# Nanobody variants against a Streptomyces DUF6881 domain-containing protein

Target sequence: MERAKFVEYWKVDWLHDFQNEPTRFYSEIGHDGYEVRKIQHYRDGRRLKADEFHESAEIGLSEIPVGAIEDVASQPDFAACLINREEFEQAWQSASWSTGVSGSPSKET

Starting nanobody, numbered sequentially rather than by an antibody scheme: QLQLVESGGGLVQAGGSMRLSCAASRNIRNDVMGWHRQAPGKQRELVAKILPLSRMYADSVKGRFTISRDNTKNTVYLQMNSLKVEDTAVYYCAARWKEDEEDYWGQGTQVTVSS

Here is the predicted structure of the unmutated complex.
């Protein structure tokens, strides 16, 4: 059964020792279950963002519905929780577009 | 210890489709996995990368290629559609284990796109 969903905001910490991979994700999840915006925080302090009009080789939106946050939170190397819009927007404002954003639109545009 | 075995390469006409598979010797759910390719006379380049919560693509393949993972089979796939002659290369599956920064590579599989 498909159900209309409210917009959700996720904060997910990924515990790992890679130096060049994101350690935290923020996602805005639209009513159809797809990501609308994403933020990635890196160990070196970079904070990259993406939306449907600004994707890059470093950060892009999910091409499939993201599923339930409980599926992420149940995994041993992840800490995941819902957050409110205000926290997401603060993270969004502090993030930068990736170097090399070409203006290539997402598959929808 | 991680071993990667690619399969699914071969000859295909331009405009066609092909799916590559990369079987891993253990669970890869939390790994950084990717597909790279090396055309003759060129450096190896990243094609697609999959993280637990993210997928990324080189600009040259975005919209045509899709990386996916089936954790029940410990397998990563690269679905390649609308293939072009410039996609001709040896394709390598790669993984980075989270603590060692060691890269694990498969043997490679040849993809040849003919006009």
């Amino acid at each position: 059964m498909e159900r209309a969903k409210f917009v959700e905001y996720w904060k997910v910490d990924w515990l790992h020792d890679f130096q060049n991979e994101p350690t935290r994700f923020y996602s805005e999840i639209g009513h159809d279950g797809y990501e609308v915006r994403k933020i990635q925080h890196y160990r070196d302090g970079r904070r990259l963002k993406a939306d449907e009009f600004h994707e890059s080789a470093e950060i892009g939106l999910s091409e499939i519905p993201v599923g339930a946050i409980e599926d992420v939170a149940s995994q041993p190397d992840f800490a995941a929780c819902l957050i409110n819009r205000e926290e997401f927007e603060q993270a969004w404002q502090s993030a930068s577009w990736s170097t090399g954003v070409s203006g290539s639109p997402s598959k929808e545009t | 210890q991680l071993q990667l075995v690619e399969s699914g390469g071969g000859l295909v006409q331009a405009g066609g489709s092909m799916r590559l598979s990369c079987a891993a010797s253990r669970n890869i759910r939390n790994d950084v996995m990717g597909w790279h390719r090396q055309a003759p006379g060129k450096q190896r380049e990243l094609v697609a990368k999959i993280l637990p919560l993210s997928r990324m693509y080189a600009d040259s393949v975005k919209g045509r290629f899709t990386i996916s993972r089936d954790n029940t089979k410990n397998t990563v796939y690269l679905q390649m559609n609308s293939l072009k002659v410039e996609d001709t290369a040896v394709y390598y599956c790669a993984a980075r284990w989270k603590e060692d920064e060691e890269d694990y590579w498969g043997q490679g599989t040849q993809v040849t796109v003919s006009s």

Every structure here is computed, and every binding outcome is inferred from those structures rather than measured.

## Step 1: L53P

L53P, in the binder's CDR2, lowers predicted affinity. The leucine nestles among target V12, F25, V72 and F78, and its backbone hydrogen-bonds to target K38. With proline, the model cannot place the binder reliably. Proline is shorter and constrains the backbone, so it may both underfill this hydrophobic pocket and distort the loop. The starting design remains the running best.

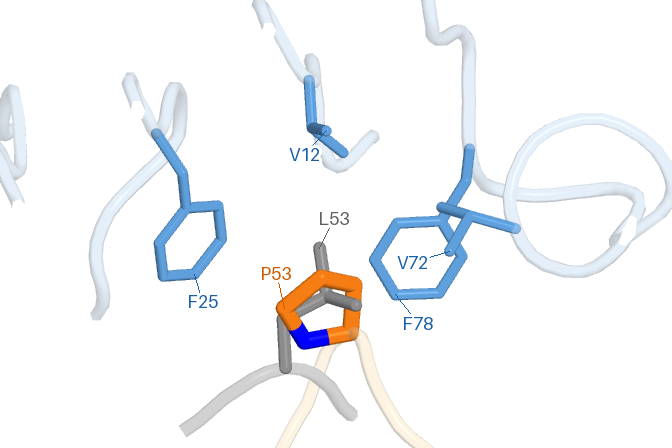
L53P, with the old side chain in gray, the new one in orange, and target V12, F25, V72 and F78 in blue. Throughout, dashed lines are the polar contacts of just the one model drawn; the discussion ignores those that don't recur across predictions.

## Step 2: R55S

With R55S in CDR2, predicted affinity is essentially unchanged. Arginine rests against target I64, whereas serine only grazes target G60 and L61. Binder E99 also loses its contact with target D17. The arginine seems to contribute little, but serine offers no advantage and is not kept.

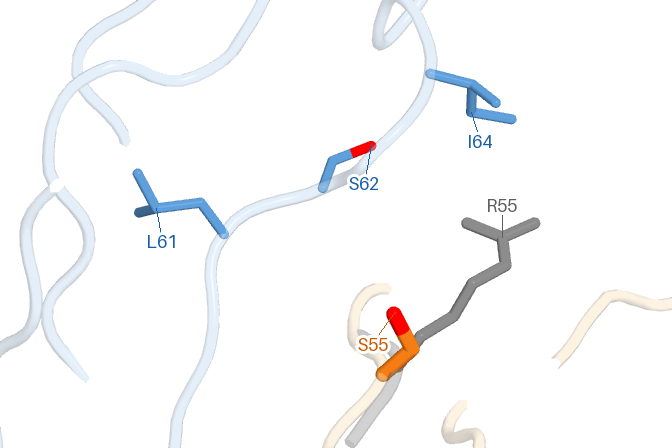
R55S beside target L61, S62 and I64.

## Step 3: M56I

The predicted effect of M56I, also in CDR2, is negative. Methionine lies along target A57 and E58, while the isoleucine variant has no dependable placement. Isoleucine branches next to the backbone and may be harder to fit against this target loop than flexible methionine. The change is dropped.

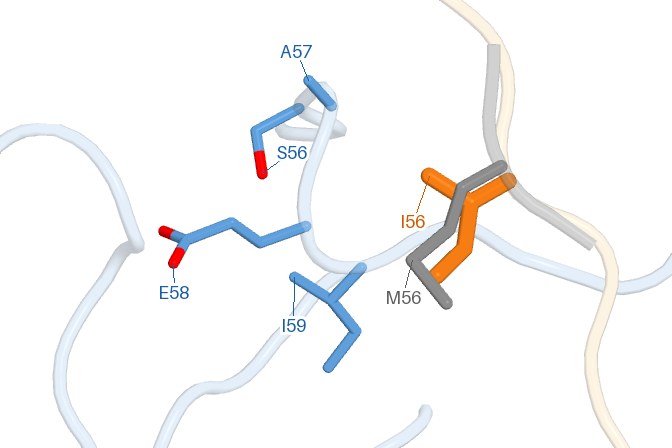
M56I beside target S56, A57, E58 and I59.

## Step 4: K98A

K98A, in CDR3, leaves predicted affinity about level. Lysine only brushes target D17 and F18. Alanine settles against F18, while binder E99 parts from target D17. The lysine's charge appears dispensable, and the running best stays as it is.

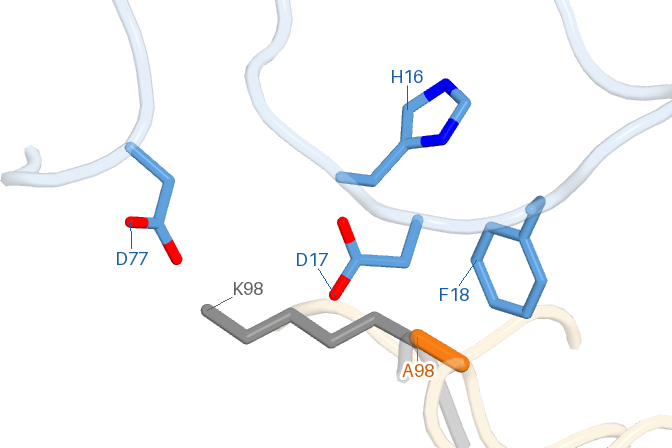
K98A near target H16, D17, F18 and D77.

## Step 5: S54R

S54R makes the nanobody less likely to bind, by the model. This CDR2 serine hydrogen-bonds to Q40 on a target strand, and the arginine variant yields no trustworthy complex. Arginine may be too large for the site, and its positive charge may sit poorly near target K38. Serine stays.

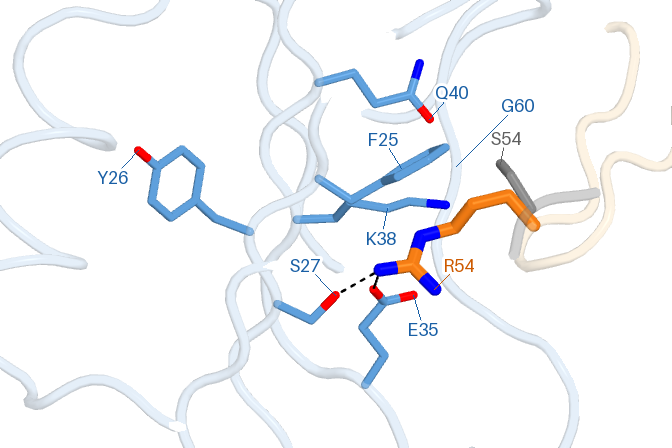
S54R among target residues including F25, K38, Q40 and G60.

## Step 6: R96K

Predicted affinity rises with R96K in CDR3. Both side chains form a salt bridge with target E21. Elsewhere, binder V32 loses contact with target W14, and binder E99 with target D17. Lysine may fit the salt bridge more comfortably, but the contacts do not clearly explain the gain. This variant becomes the running best.

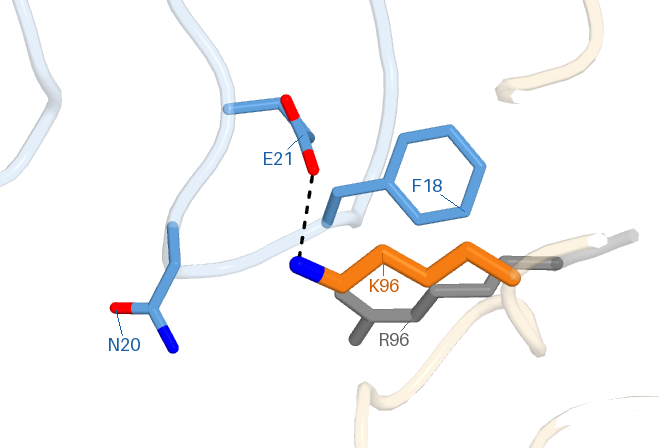
R96K facing target F18, N20 and E21.

## Step 7: M56G

M56G has a positive predicted effect. Methionine's packing against target A57 and E58 gives way to glancing contact with S56 and A57, but its neighbours gain. Binder R55 forms a backbone-to-backbone hydrogen bond with target G60 and meets target E63, while binder Y57 forms a similar bond with target A57.

Removing the side chain probably lets the two backbones approach and pair, which would also fit the result with isoleucine. M56G is carried forward.

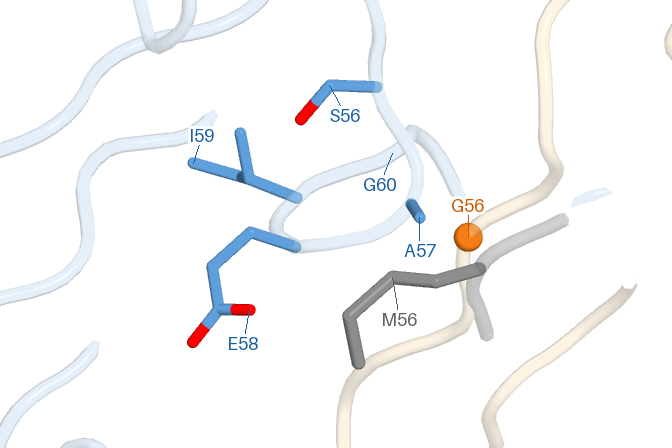
M56G along the target loop from S56 to G60.

## Step 8: R55L

Predicted affinity is higher with R55L. Leucine retains the backbone hydrogen bond to target G60 and the contact with target E63, and now also presses against G60. Binder D100 loses a hydrogen bond to the backbone of target Q19. With the backbones paired, a compact nonpolar side chain may cover this surface better than a long charged one. R55L joins the running best.

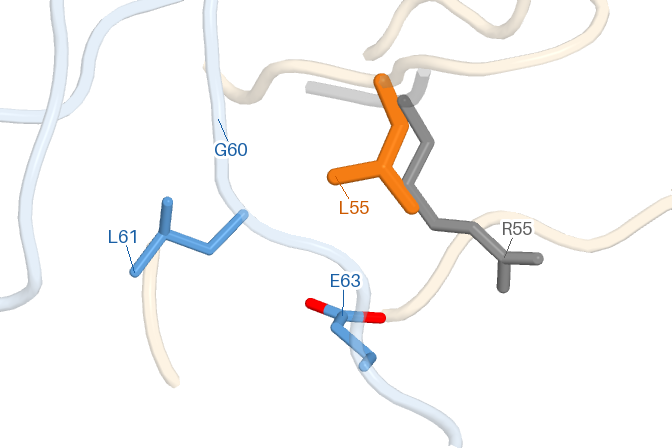
R55L next to target G60, L61 and E63.

## Step 9: R29P and L55F

Together, R29P in CDR1 and L55F in CDR2 make predicted affinity fall sharply. The arginine hydrogen-bonds to target Q75, whereas proline makes no lasting target contact. Phenylalanine keeps the backbone bond to target G60, but its packing shifts from target G60 and E63 to S62. Binder D100 gains contact with target N20. The lost hydrogen bond, a stiffer CDR1 or the bulkier ring could each be responsible, and neither change is kept.

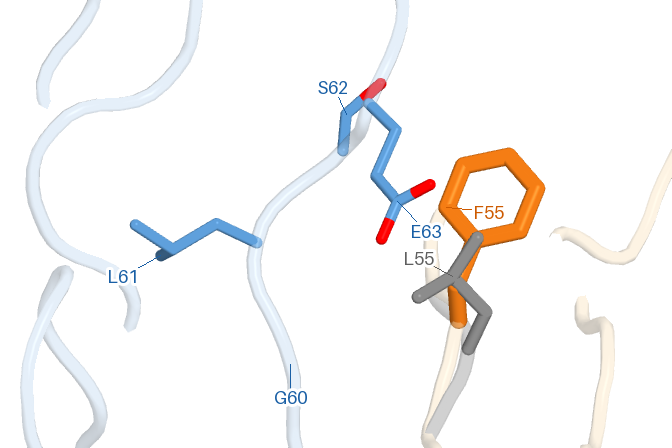
L55F next to target G60, L61, S62 and E63.

## Step 10: N30V and V32Y

The CDR1 pair N30V and V32Y has a strongly negative predicted effect. In the running best, binder N30 hydrogen-bonds to target D77 and touches F78, while binder V32 sits against target F18 and E21. The variant's position on the target is uncertain. Valine lacks asparagine's polar group and tyrosine may crowd its site, but their effects cannot be separated. Both are dropped.

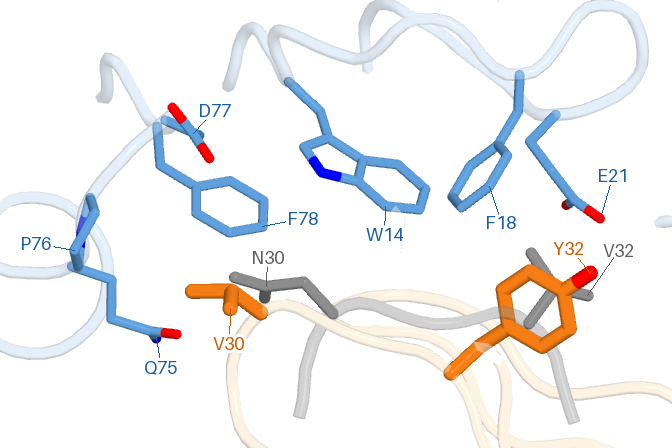
N30V and V32Y with target residues including W14, F18, E21, D77 and F78.

## Step 11: K49H and L51I

Predicted affinity is lower with K49H and L51I in CDR2. Lysine's salt bridge with target E21 is replaced by a hydrogen bond from histidine to the backbone of target A57. Isoleucine keeps leucine's contacts with target W14, P22 and F25, while binder L55 loses contact with target E63. The missing salt bridge is a plausible cause, though isoleucine's shape may also matter. The running best is unchanged.

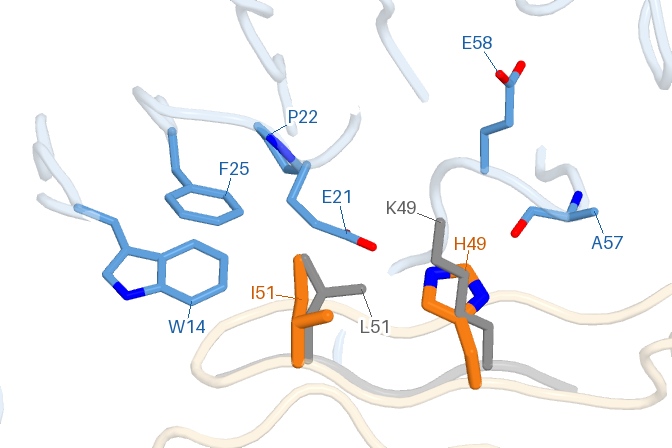
L51I and K49H with target W14, E21, P22, F25, A57 and E58.

## Step 12: L51D

By the model, L51D makes the nanobody much less likely to bind. Leucine covers a hydrophobic patch formed by target W14, P22 and F25, and with aspartate no reliable complex emerges. Burying a carboxylate there, close to the acidic target E21, is probably costly. Leucine stays.

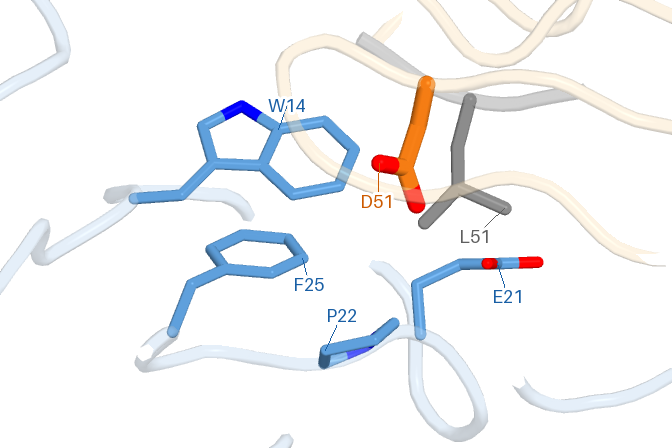
L51D facing target W14, E21, P22 and F25.

## Step 13: L51V

Predicted affinity falls steeply with L51V. Valine still reaches target W14 but no longer P22 or F25. Being hydrophobic is apparently not enough here: the side chain also seems to need the length to span the patch. The change is set aside.

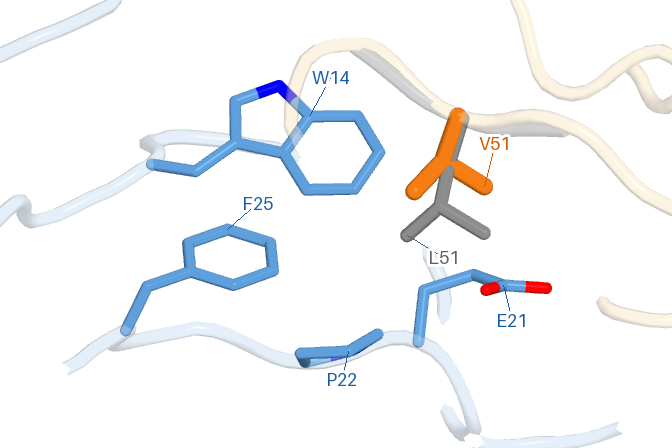
L51V facing target W14, E21, P22 and F25.

## Step 14: K49I and K96H

Combining K49I and K96H gives much lower predicted affinity. Both binder lysines form salt bridges with target E21, and K96 also leans on target F18. The model finds no convincing arrangement for the variant. Isoleucine is uncharged and histidine mostly neutral, so E21 probably loses both charged partners, though the cost of each is unknown. Both lysines stay for the next step.

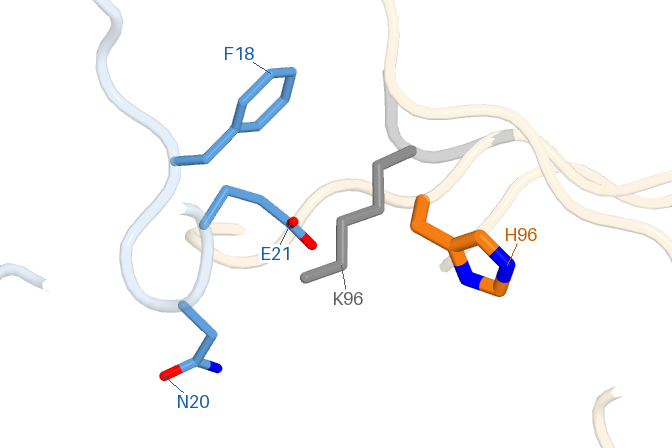
K96H, with the variant laid onto the earlier design's pose, near target F18, N20 and E21.

## Step 15: S54Q

The predicted effect of S54Q is strongly negative. In the running best, serine hydrogen-bonds to target K38 and Q40. Glutamine instead lies against Q40 and bonds to the backbone of target E58, while binder L55 loses its packing against target G60. As with arginine, a longer side chain seems ill suited to this tight polar site. Serine is retained.

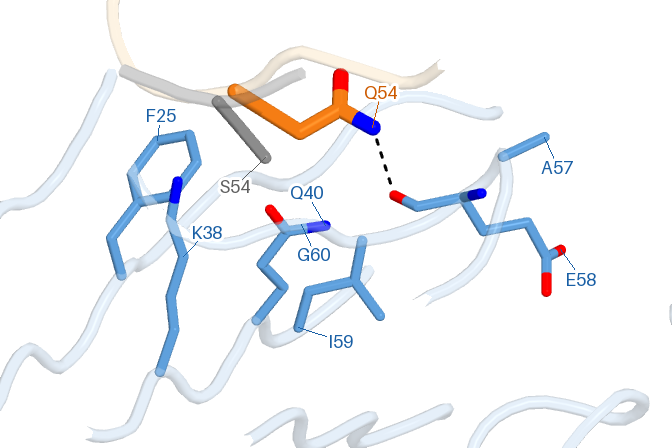
S54Q among target residues including K38, Q40, E58 and G60.

## Step 16: K49R and K98E

With K49R and K98E, predicted affinity rises. Arginine preserves the salt bridge with target E21. At binder position 98, lysine rests on target F18 in the running best, whereas glutamate only skims it. Arginine's broad charged group may engage E21 more favorably, but the contacts do not settle the cause, and neither change is tested alone. Both are carried forward.

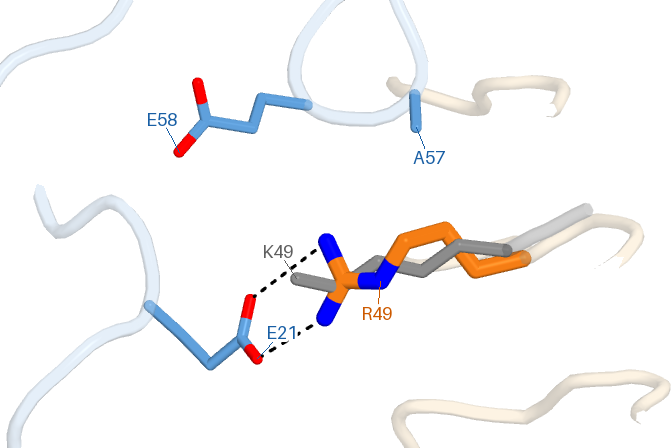
K49R near target E21, A57 and E58.

## The best design and what the target wants

The best design of the series carries K49R, R55L, M56G, R96K and K98E, and its predicted affinity is far higher than that of the start.

Final sequence: QLQLVESGGGLVQAGGSMRLSCAASRNIRNDVMGWHRQAPGKQRELVARILPLSLGYADSVKGRFTISRDNTKNTVYLQMNSLKVEDTAVYYCAAKWEEDEEDYWGQGTQVTVSS

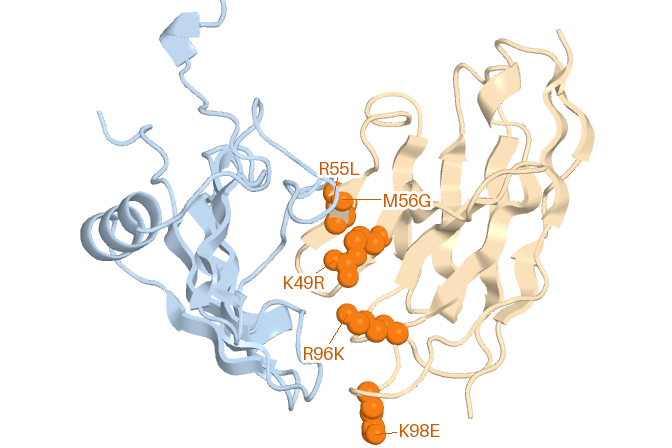
The whole final complex, with the target in pale blue, the binder in pale orange and the side chains that differ from the start as orange spheres.

The predictions favor an interface centred on a hydrophobic CDR2. Binder L51 covers target W14 and P22, binder P52 meets target W14 and F78, and binder L53 fits among target V12, F25 and V72. From CDR1, V32 adds contact with target F18 and E21.

Beside this core, they favor side chains that allow a close approach: a small polar serine at binder position 54 for target Q40, leucine at 55 and glycine at 56. In that setting, binder L55 and Y57 pair their backbones with target G60 and A57, and Y57 also hydrogen-bonds to target E63.

They also favor positive charge around target E21, supplied by binder R49 and K96. The latter also touches target F18 and hydrogen-bonds to N20, and the binder's framework K62 adds a salt bridge with target E55.

The predictions disfavor a shorter or acidic residue at binder position 51, proline at 53, long side chains at 54 and isoleucine at 56. They also argue against removing the charges that face target E21, or pairing R29P with L55F or N30V with V32Y, although that evidence comes only from double changes.